Biochemist: The target is an archaeal restriction endonuclease, and the site mixes greasy side chains with charged and polar ones. How does a nanobody cover the first kind without burying the second unpaired?

The target sequence: MSTPIGEVSLTKLSKNFLVHFLKKSHAKFKLIKNAKRISQDGETHKLDFLIIDKHTNEEVGVLLKDWNRSISITVVNSFINEIKELGLSSGILIGGRFSDSARTRAEDSAKVNLITRGRMVTWLVQHGIDVEP

The starting nanobody, numbered sequentially along the chain like the target: QVQLQESGGGLVQPGGSLRLSCAASGSDAKTSSVGWYRQAPGKQREPVAISHPFGITFYAEPVKGRFTISRDNAQNKVYLQMNSLKPEDTAVYYCWLYGLFTNGDSWGQGTQVTVSS

Predicted structure:
Amino acid sequence: MSTPIGEVSLTKLSKNFLVHFLKKSHAKFKLIKNAKRISQDGETHKLDFLIIDKHTNEEVGVLLKDWNRSISITVVNSFINEIKELGLSSGILIGGRFSDSARTRAEDSAKVNLITRGRMVTWLVQHGIDVEP
Amino acid sequence: QVQLQESGGGLVQPGGSLRLSCAASGSDAKTSSVGWYRQAPGKQREPVAISHPFGITFYAEPVKGRFTISRDNAQNKVYLQMNSLKPEDTAVYYCWLYGLFTNGDSWGQGTQVTVSS
């Protein structure tokens, strides 16, 4: 056993979850790891993943925050702005846990989807999918 | 427990239009993939159009450019606008939901769409 469940990297866990969830939902997509995009103002932005809808070419940005602390509303606001500046359709922010204000802000925006490490593990287990393939 | 109720099916001439509606209750449609499957006589149920929570949309090849899925998250409703209908679109259309917090798929009872001259 190379890695205990509590030590599975957020990157590997998130890729595993996204691929299986989208497949179960019959999505046709392309997943690009470590995508770099340049906004209109010339600034380089890094996305941990970029999901591209094969039918519409719409793009969803994914950011991972592998932090031991709660992810704040400031992070959500920054990601909302980044989605706008890059012309992305929406975004997914993945982390350990989120403050109540961050959750409310993401819900109000309709642009950012928050997902926790725990939710991804629970979903994979519930669907009989190995957390660490 | 998620409850799904379809409406808007019926009989229409080729080239006509219909708009299907699905009301979802007991689930947050914003965090769910929602959409439409159909089953023609003697065939397996197949996906038609699906709206995913991450802004990803699926359309089956035979319906691309003719069907449009949309959702109203405030009212927990999903719509399928079907234009330029053909006899081969004749089927029972089922609303479908699959989400982060569901244990498996949820299905409506179906609504008949018949395209005939």

Structural biologist: All the structures and outcomes here are computed, not measured, and real binding may differ. At the outset, the nanobody has no reliable placement on the target.

Biochemist: What does Tyr59→Trp do in its CDR2, where the tyrosine has no defined partner?

Structural biologist: It is predicted to be neutral. The tryptophan rests on target Thr56, apparently too little to matter, and the starting design remains the running best.

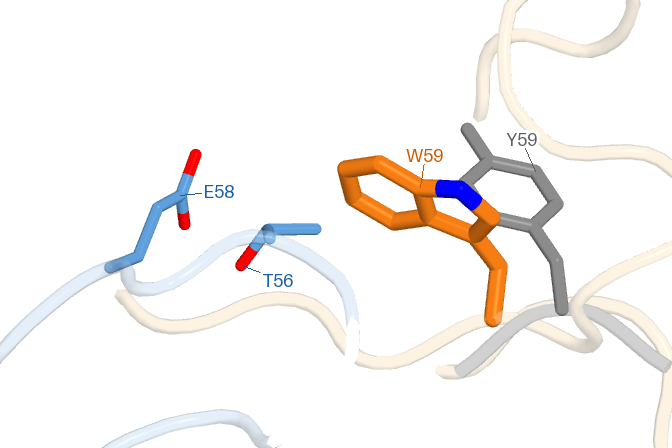
Tyr59→Trp near target Thr56 and Glu58, with the old side chain gray, the new one orange and target residues blue. Here and below, any dashes link polar atoms that lie close in one sampled model; only those that persist from model to model count as bonds in the text.

Biochemist: And Ile56→Leu + Gly104→Asp, in CDR2 and CDR3? Neither has known contacts.

Structural biologist: The design ranks about level and is not kept. The nanobody still finds no settled position, so we learn little about either residue.

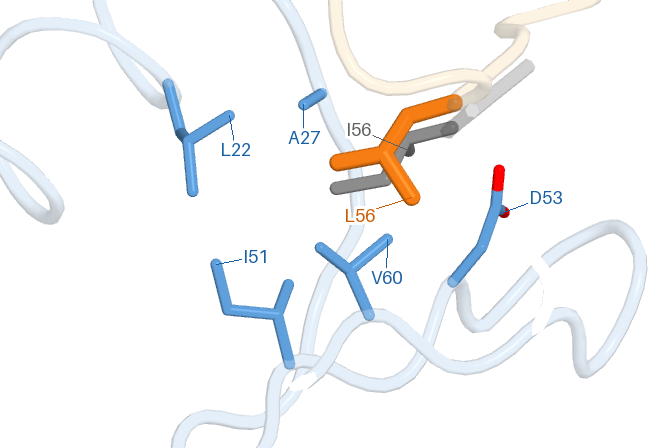
Ile56→Leu with target Leu22, Ala27, Ile51, Asp53 and Val60.

Biochemist: What about Thr31→Leu + His52→Ile, replacing polar residues in CDR1 and CDR2 that also lack defined contacts?

Structural biologist: Predicted affinity increases greatly, and this becomes the running best. The nanobody now docks, with Ile52 against target Ser25 and Ala27, and Leu31 grazing target Phe21, Asn113 and Leu114. Added hydrophobic surface may help seat the loops, though neither edit can be credited alone.

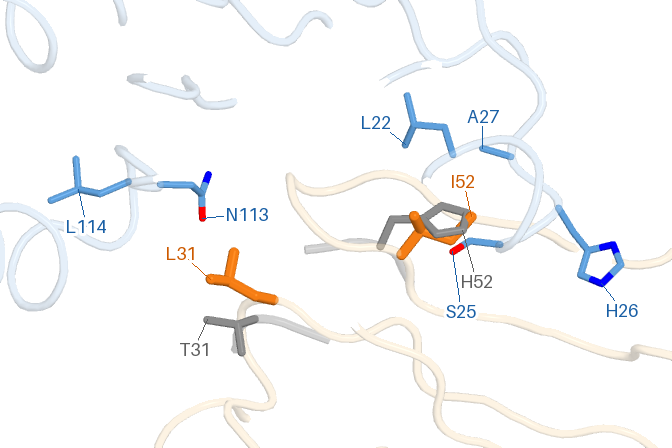
Thr31→Leu + His52→Ile with target Leu22, Ser25, His26, Ala27, Asn113 and Leu114.

Biochemist: Then Ile52→Tyr puts a ring where the isoleucine meets target Ser25 and Ala27.

Structural biologist: That ranks much lower, and the docking becomes uncertain. The ring probably needs more room than this spot offers.

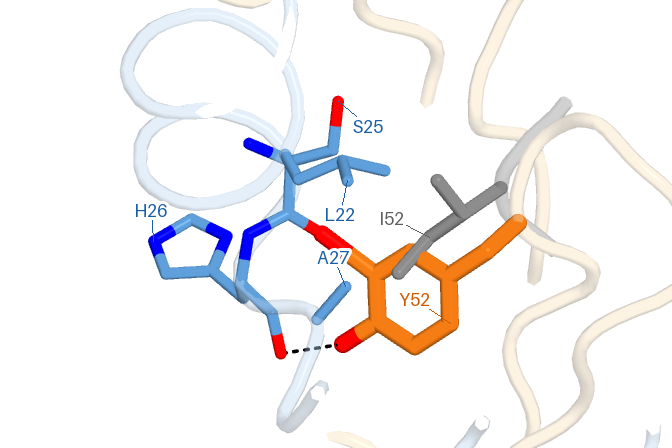
Ile52→Tyr with target Leu22, Ser25, His26 and Ala27.

Biochemist: How about Ile56→Leu alone? The isoleucine now lies against target Leu22 and Asp53.

Structural biologist: It is predicted to be beneficial and joins the running best. Leu56 keeps only the Asp53 contact, while binder Leu31 settles onto target Asn113. Moving the branch point may let the loops sit better, but the contacts offer no clear explanation.

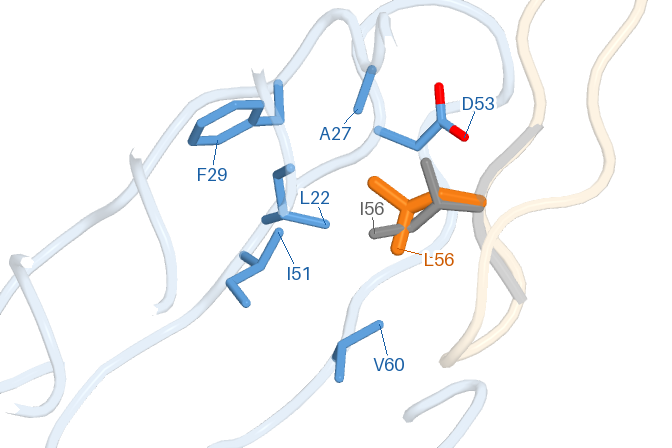
Ile56→Leu with target Leu22, Ala27, Phe29, Ile51, Asp53 and Val60.

Biochemist: Leu31→Asp places a charge at that contact with target Asn113.

Structural biologist: It is predicted to be tolerated, without gain, so Leu31 stays. The aspartate has no lasting partner. Binder Tyr98 and Leu100 pick up target Phe21, and Leu100 gives up packing on target Arg119 and Trp123 while its backbone hydrogen-bonds to Arg119. Leucine at 31 seems dispensable, hinting that Ile52 mattered more in the earlier pair.

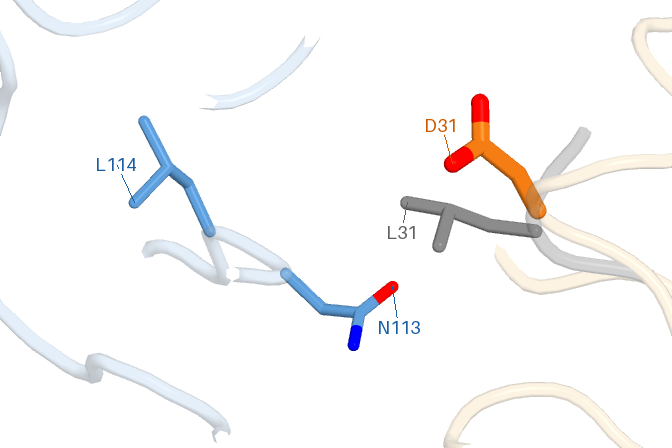
Leu31→Asp with target Asn113 and Leu114.

Biochemist: What of Thr57→Ala + Gly99→Ala? The threonine's backbone hydrogen-bonds to target Asp53, and the CDR3 glycine brushes target Phe21 and Trp123.

Structural biologist: Together they are predicted to be highly deleterious. The backbone bond survives and Ala99 still brushes Trp123, while other contacts shift, with binder Leu31 and Tyr59 leaving target Asn113 and His55. Either edit might disturb a loop's shape, and I cannot separate them.

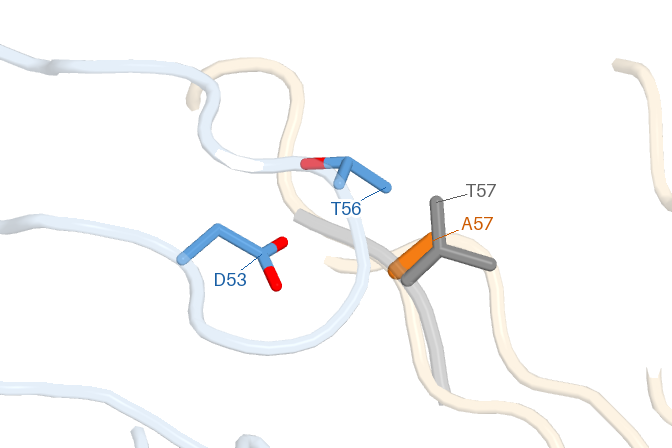
Thr57→Ala with target Asp53 and Thr56.

Biochemist: Ile52→Phe offers target Ser25 and Ala27 a ring with no hydroxyl in place of the isoleucine.

Structural biologist: Predicted affinity decreases sharply, and no dependable complex emerges. Since tyrosine behaves the same way, the ring's bulk is the likelier problem.

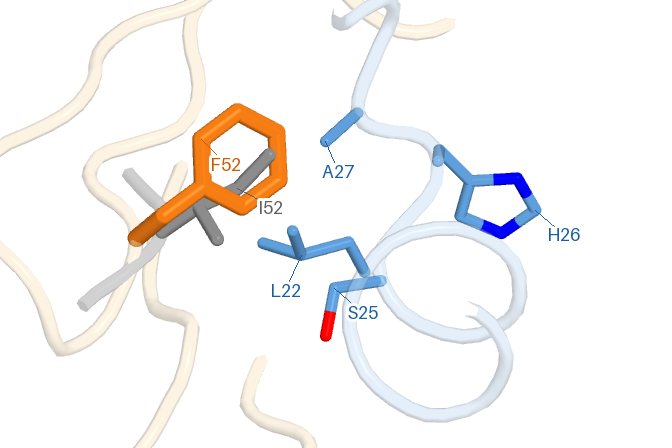
Ile52→Phe with target Leu22, Ser25, His26 and Ala27.

Biochemist: And Ser33→Ala + Ile50→Pro? In CDR1 the serine hydrogen-bonds to target Ser25, and in CDR2 the isoleucine leans on target His26.

Structural biologist: This design ranks far lower and has no convincing placement. Alanine lacks the hydroxyl, and proline could distort the backbone leading into CDR2. Either or both may be responsible.

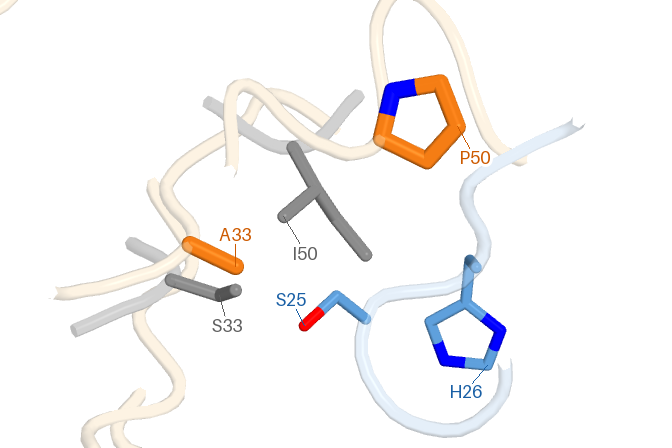
Ser33→Ala + Ile50→Pro with target Ser25 and His26.

Biochemist: Take Ile52→Trp + Phe54→Val. Ile52 touches target Ser25 and Ala27. Phe54, also in CDR2, nestles among target Phe21, Leu22, Val60, Ile92, Asn113 and Ile115, its backbone hydrogen-bonded to Ser90.

Structural biologist: The pair is predicted to be severely damaging, leaving the docking unresolved. Tryptophan probably crowds position 52 like the other rings, and valine may underfill a largely hydrophobic pocket, but their shares are unknown.

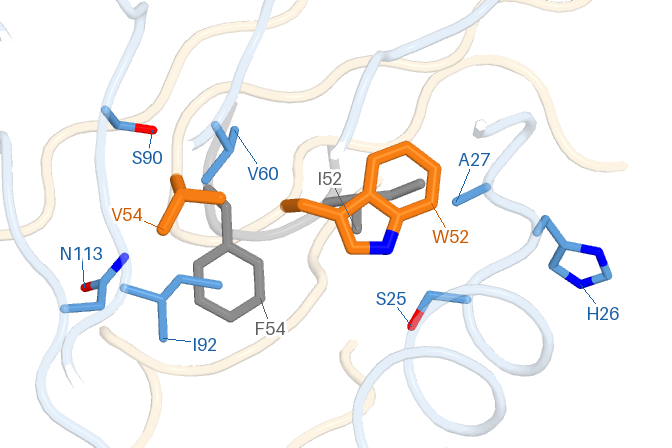
Ile52→Trp + Phe54→Val with target Ser25, His26, Ala27, Val60, Ser90, Ile92 and Asn113.

Biochemist: Leu100→Ala trims a CDR3 side chain that contacts target Phe17, Ile115, Arg119 and Trp123.

Structural biologist: It ranks lower. Alanine holds no steady contact, and binder Leu31 loses target Asn113, although binder Leu56 gains target Leu22. A methyl group is presumably too short to cover that mostly nonpolar patch.

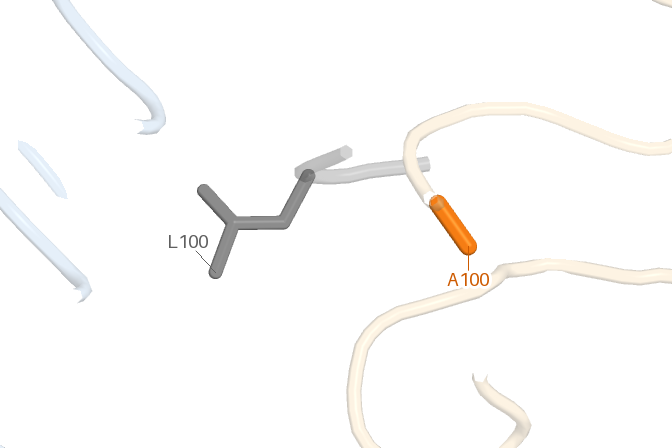
Leu100→Ala, with the old binder laid onto the new pose and no target residue near enough to draw.

Biochemist: Phe54→Tyr adds just a hydroxyl to the ring in the pocket by target Phe21 and Val60.

Structural biologist: Predicted affinity decreases steeply. Tyr54 keeps the backbone bond to target Ser90 and still touches Ile92, Asn113 and Ile115, but loses Phe21, Leu22 and Val60. Burying an unpaired hydroxyl is costly, which may force the ring to shift.

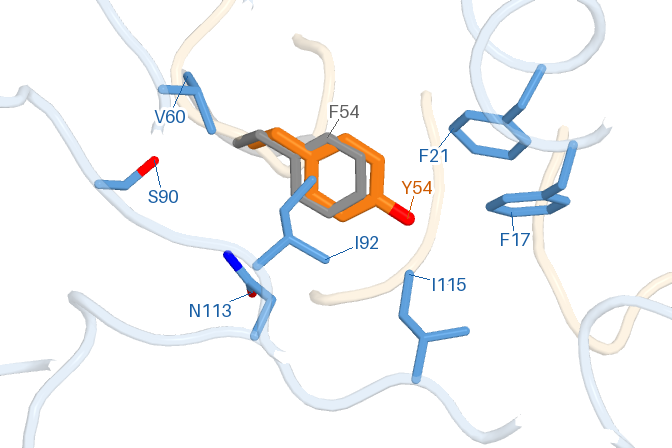
Phe54→Tyr with target Phe17, Phe21, Val60, Ser90, Ile92, Asn113 and Ile115.

Biochemist: What happens with Ile52→Ser, a small polar residue at the contact with target Ser25 and Ala27?

Structural biologist: The prediction is neutral, and Ile52 stays. Serine only skims target Leu22, while binder Ile50 gains contact with target Ser25. So position 52 need not be hydrophobic, and the earlier gain may owe something to removing the histidine ring.

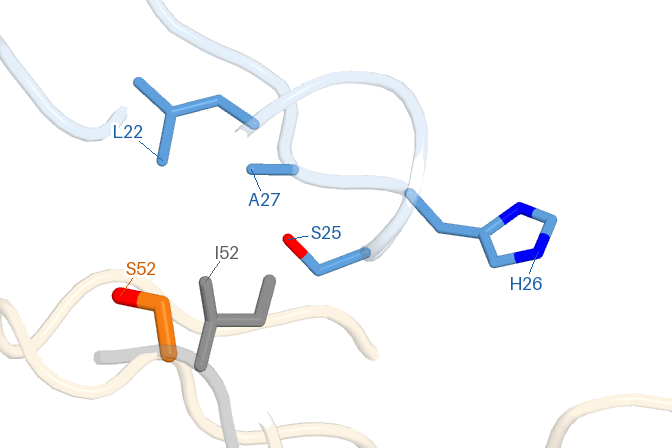
Ile52→Ser with target Leu22, Ser25, His26 and Ala27.

Biochemist: And Ile52→Leu + Thr57→Ser, at the packing on target Ser25 and Ala27 and the backbone bond to target Asp53?

Structural biologist: The design ranks far below the running best. Both interactions persist and only minor-looking shifts occur elsewhere, so the contacts do not explain it. Both edits remove a β-branch, and both designs that change binder Thr57 fare badly, but neither isolates that residue.

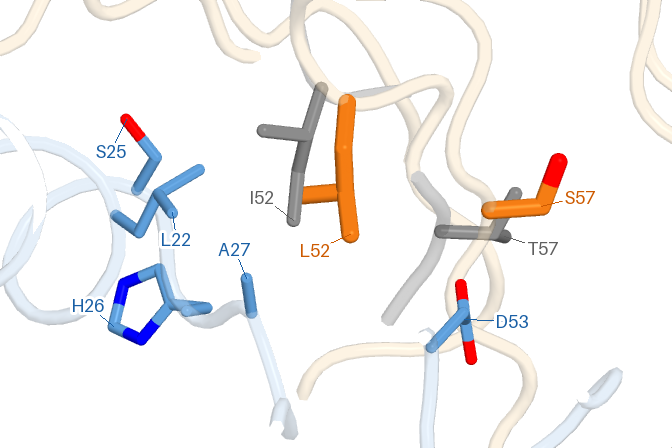
Ile52→Leu + Thr57→Ser with target Leu22, Ser25, His26, Ala27 and Asp53.

Biochemist: Phe54→Leu swaps the ring among target Phe21, Val60 and Ile92 for an aliphatic chain.

Structural biologist: That is predicted to be strongly deleterious, and the nanobody loses its defined position. Taken with tyrosine, this suggests the pocket needs both the size of a flat ring and a nonpolar tip.

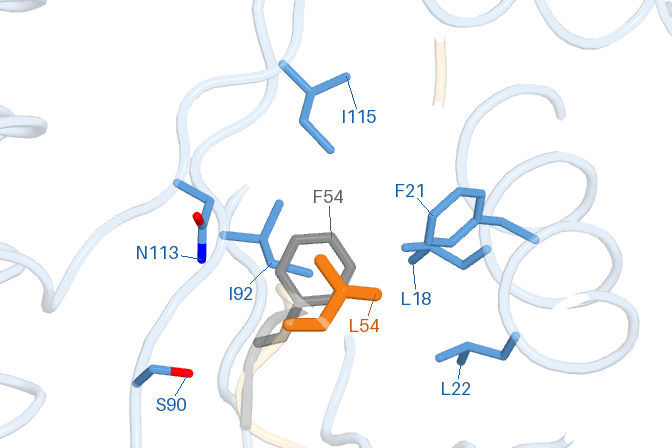
Phe54→Leu with target Leu18, Phe21, Leu22, Ser90, Ile92, Asn113 and Ile115.

Biochemist: Ser33→His enlarges the residue that hydrogen-bonds to target Ser25.

Structural biologist: Predicted affinity decreases. Yet histidine keeps a bond to Ser25, adds one to the backbone of target Phe21, and presses against Phe21, Leu22 and Ser25. Binder Ile50 moves from target His26 to Ser25. Crowding, or the cost of burying the imidazole, may outweigh the extra contacts.

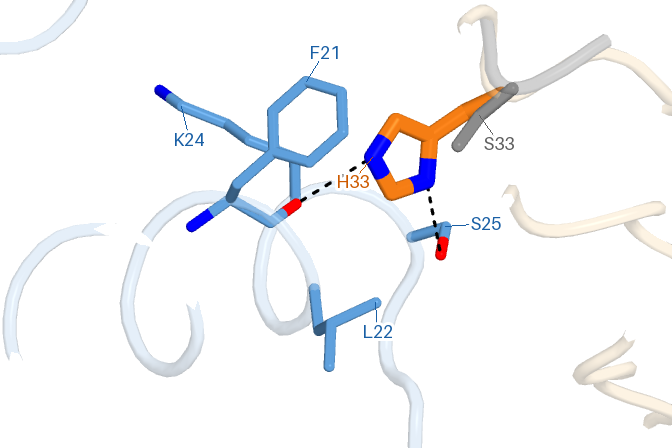
Ser33→His with target Phe21, Leu22, Lys24 and Ser25.

Biochemist: What about Gly55→Ile, where CDR2 only just reaches target Asp53?

Structural biologist: It ranks much lower. Isoleucine meets target Ser89 and Ser90, and binder Tyr59 loses target His55. Glycine may allow a turn beside binder Phe54 that a β-branched residue cannot easily adopt.

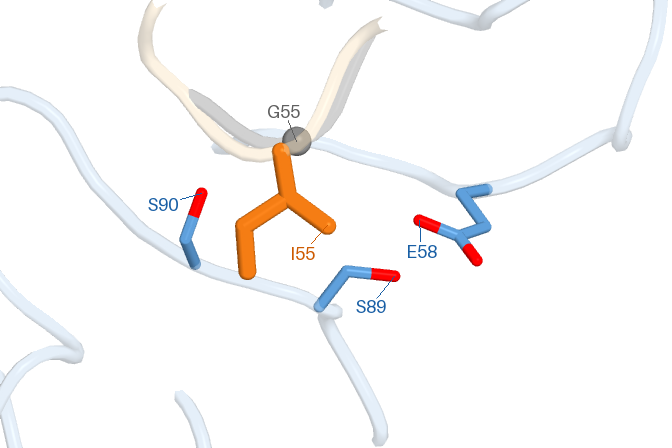
Gly55→Ile with target Glu58, Ser89 and Ser90.

Biochemist: And Tyr98→Asn in CDR3? The tyrosine lies against target Lys24, Trp123 and His127, and hydrogen-bonds to His127.

Structural biologist: It is predicted to be highly advantageous and becomes the running best. Asn98 still touches Lys24 and now hydrogen-bonds to both Trp123 and His127. Binder Trp96 gains target Lys24 and binder Ile50 gains target Ser25, while binder Thr57 and Tyr59 release target Asp53 and His55. The compact amide probably pairs with the ring nitrogens and lets CDR3 sit closer.

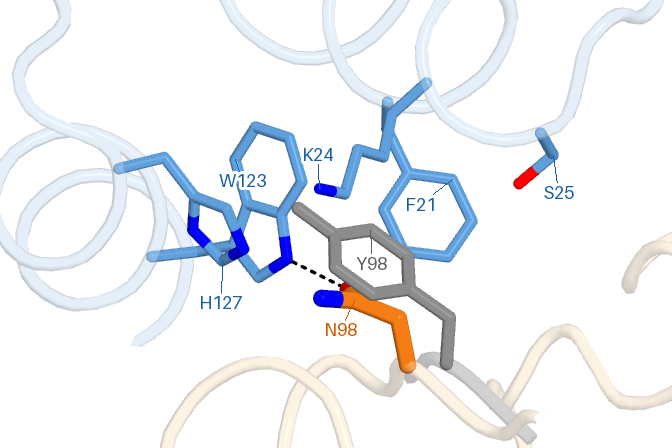
Tyr98→Asn with target Phe21, Lys24, Ser25, Trp123 and His127.

Biochemist: Which design comes out best overall?

Structural biologist: That one, carrying Thr31→Leu + His52→Ile + Ile56→Leu + Tyr98→Asn. It ranks far above the start, with a confidently predicted interface.

Its sequence: QVQLQESGGGLVQPGGSLRLSCAASGSDAKLSSVGWYRQAPGKQREPVAISIPFGLTFYAEPVKGRFTISRDNAQNKVYLQMNSLKPEDTAVYYCWLNGLFTNGDSWGQGTQVTVSS

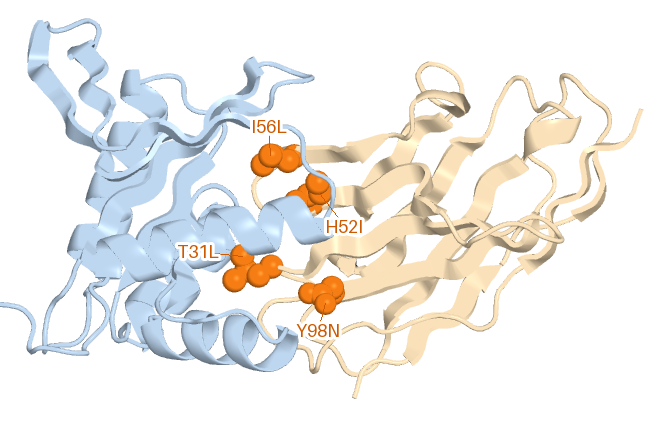
The whole final complex, with the target pale blue, the binder pale orange and side chains that differ from the start as orange spheres.

Biochemist: So what does this target want from a binder?

Structural biologist: The predictions favor two hydrophobic anchors: Phe54 against target Val60, Ile92, Asn113 and Ile115, and Leu100 against target Phe17, Ile115 and Arg119. They favor compact polar partners nearby, with Asn98 for target Trp123 and His127 and Ser33 for target Ser25. Binder Tyr37 also hydrogen-bonds to target His26, and binder Asp105 forms a salt bridge with target Lys24, though no edit probes either.

Elsewhere on the binder, they prefer isoleucine or serine at 52, glycine at 55 and leucine at 56, while 31 accepts leucine or aspartate. They disfavor rings at 52, histidine at 33, tyrosine or leucine at 54, isoleucine at 55 and alanine at 100. Ile50, Thr57 and Gly99 change only in pairs that rank much lower, so keeping them is the cautious choice. Across this site, the predictions reward a side chain that fits over one that simply touches more.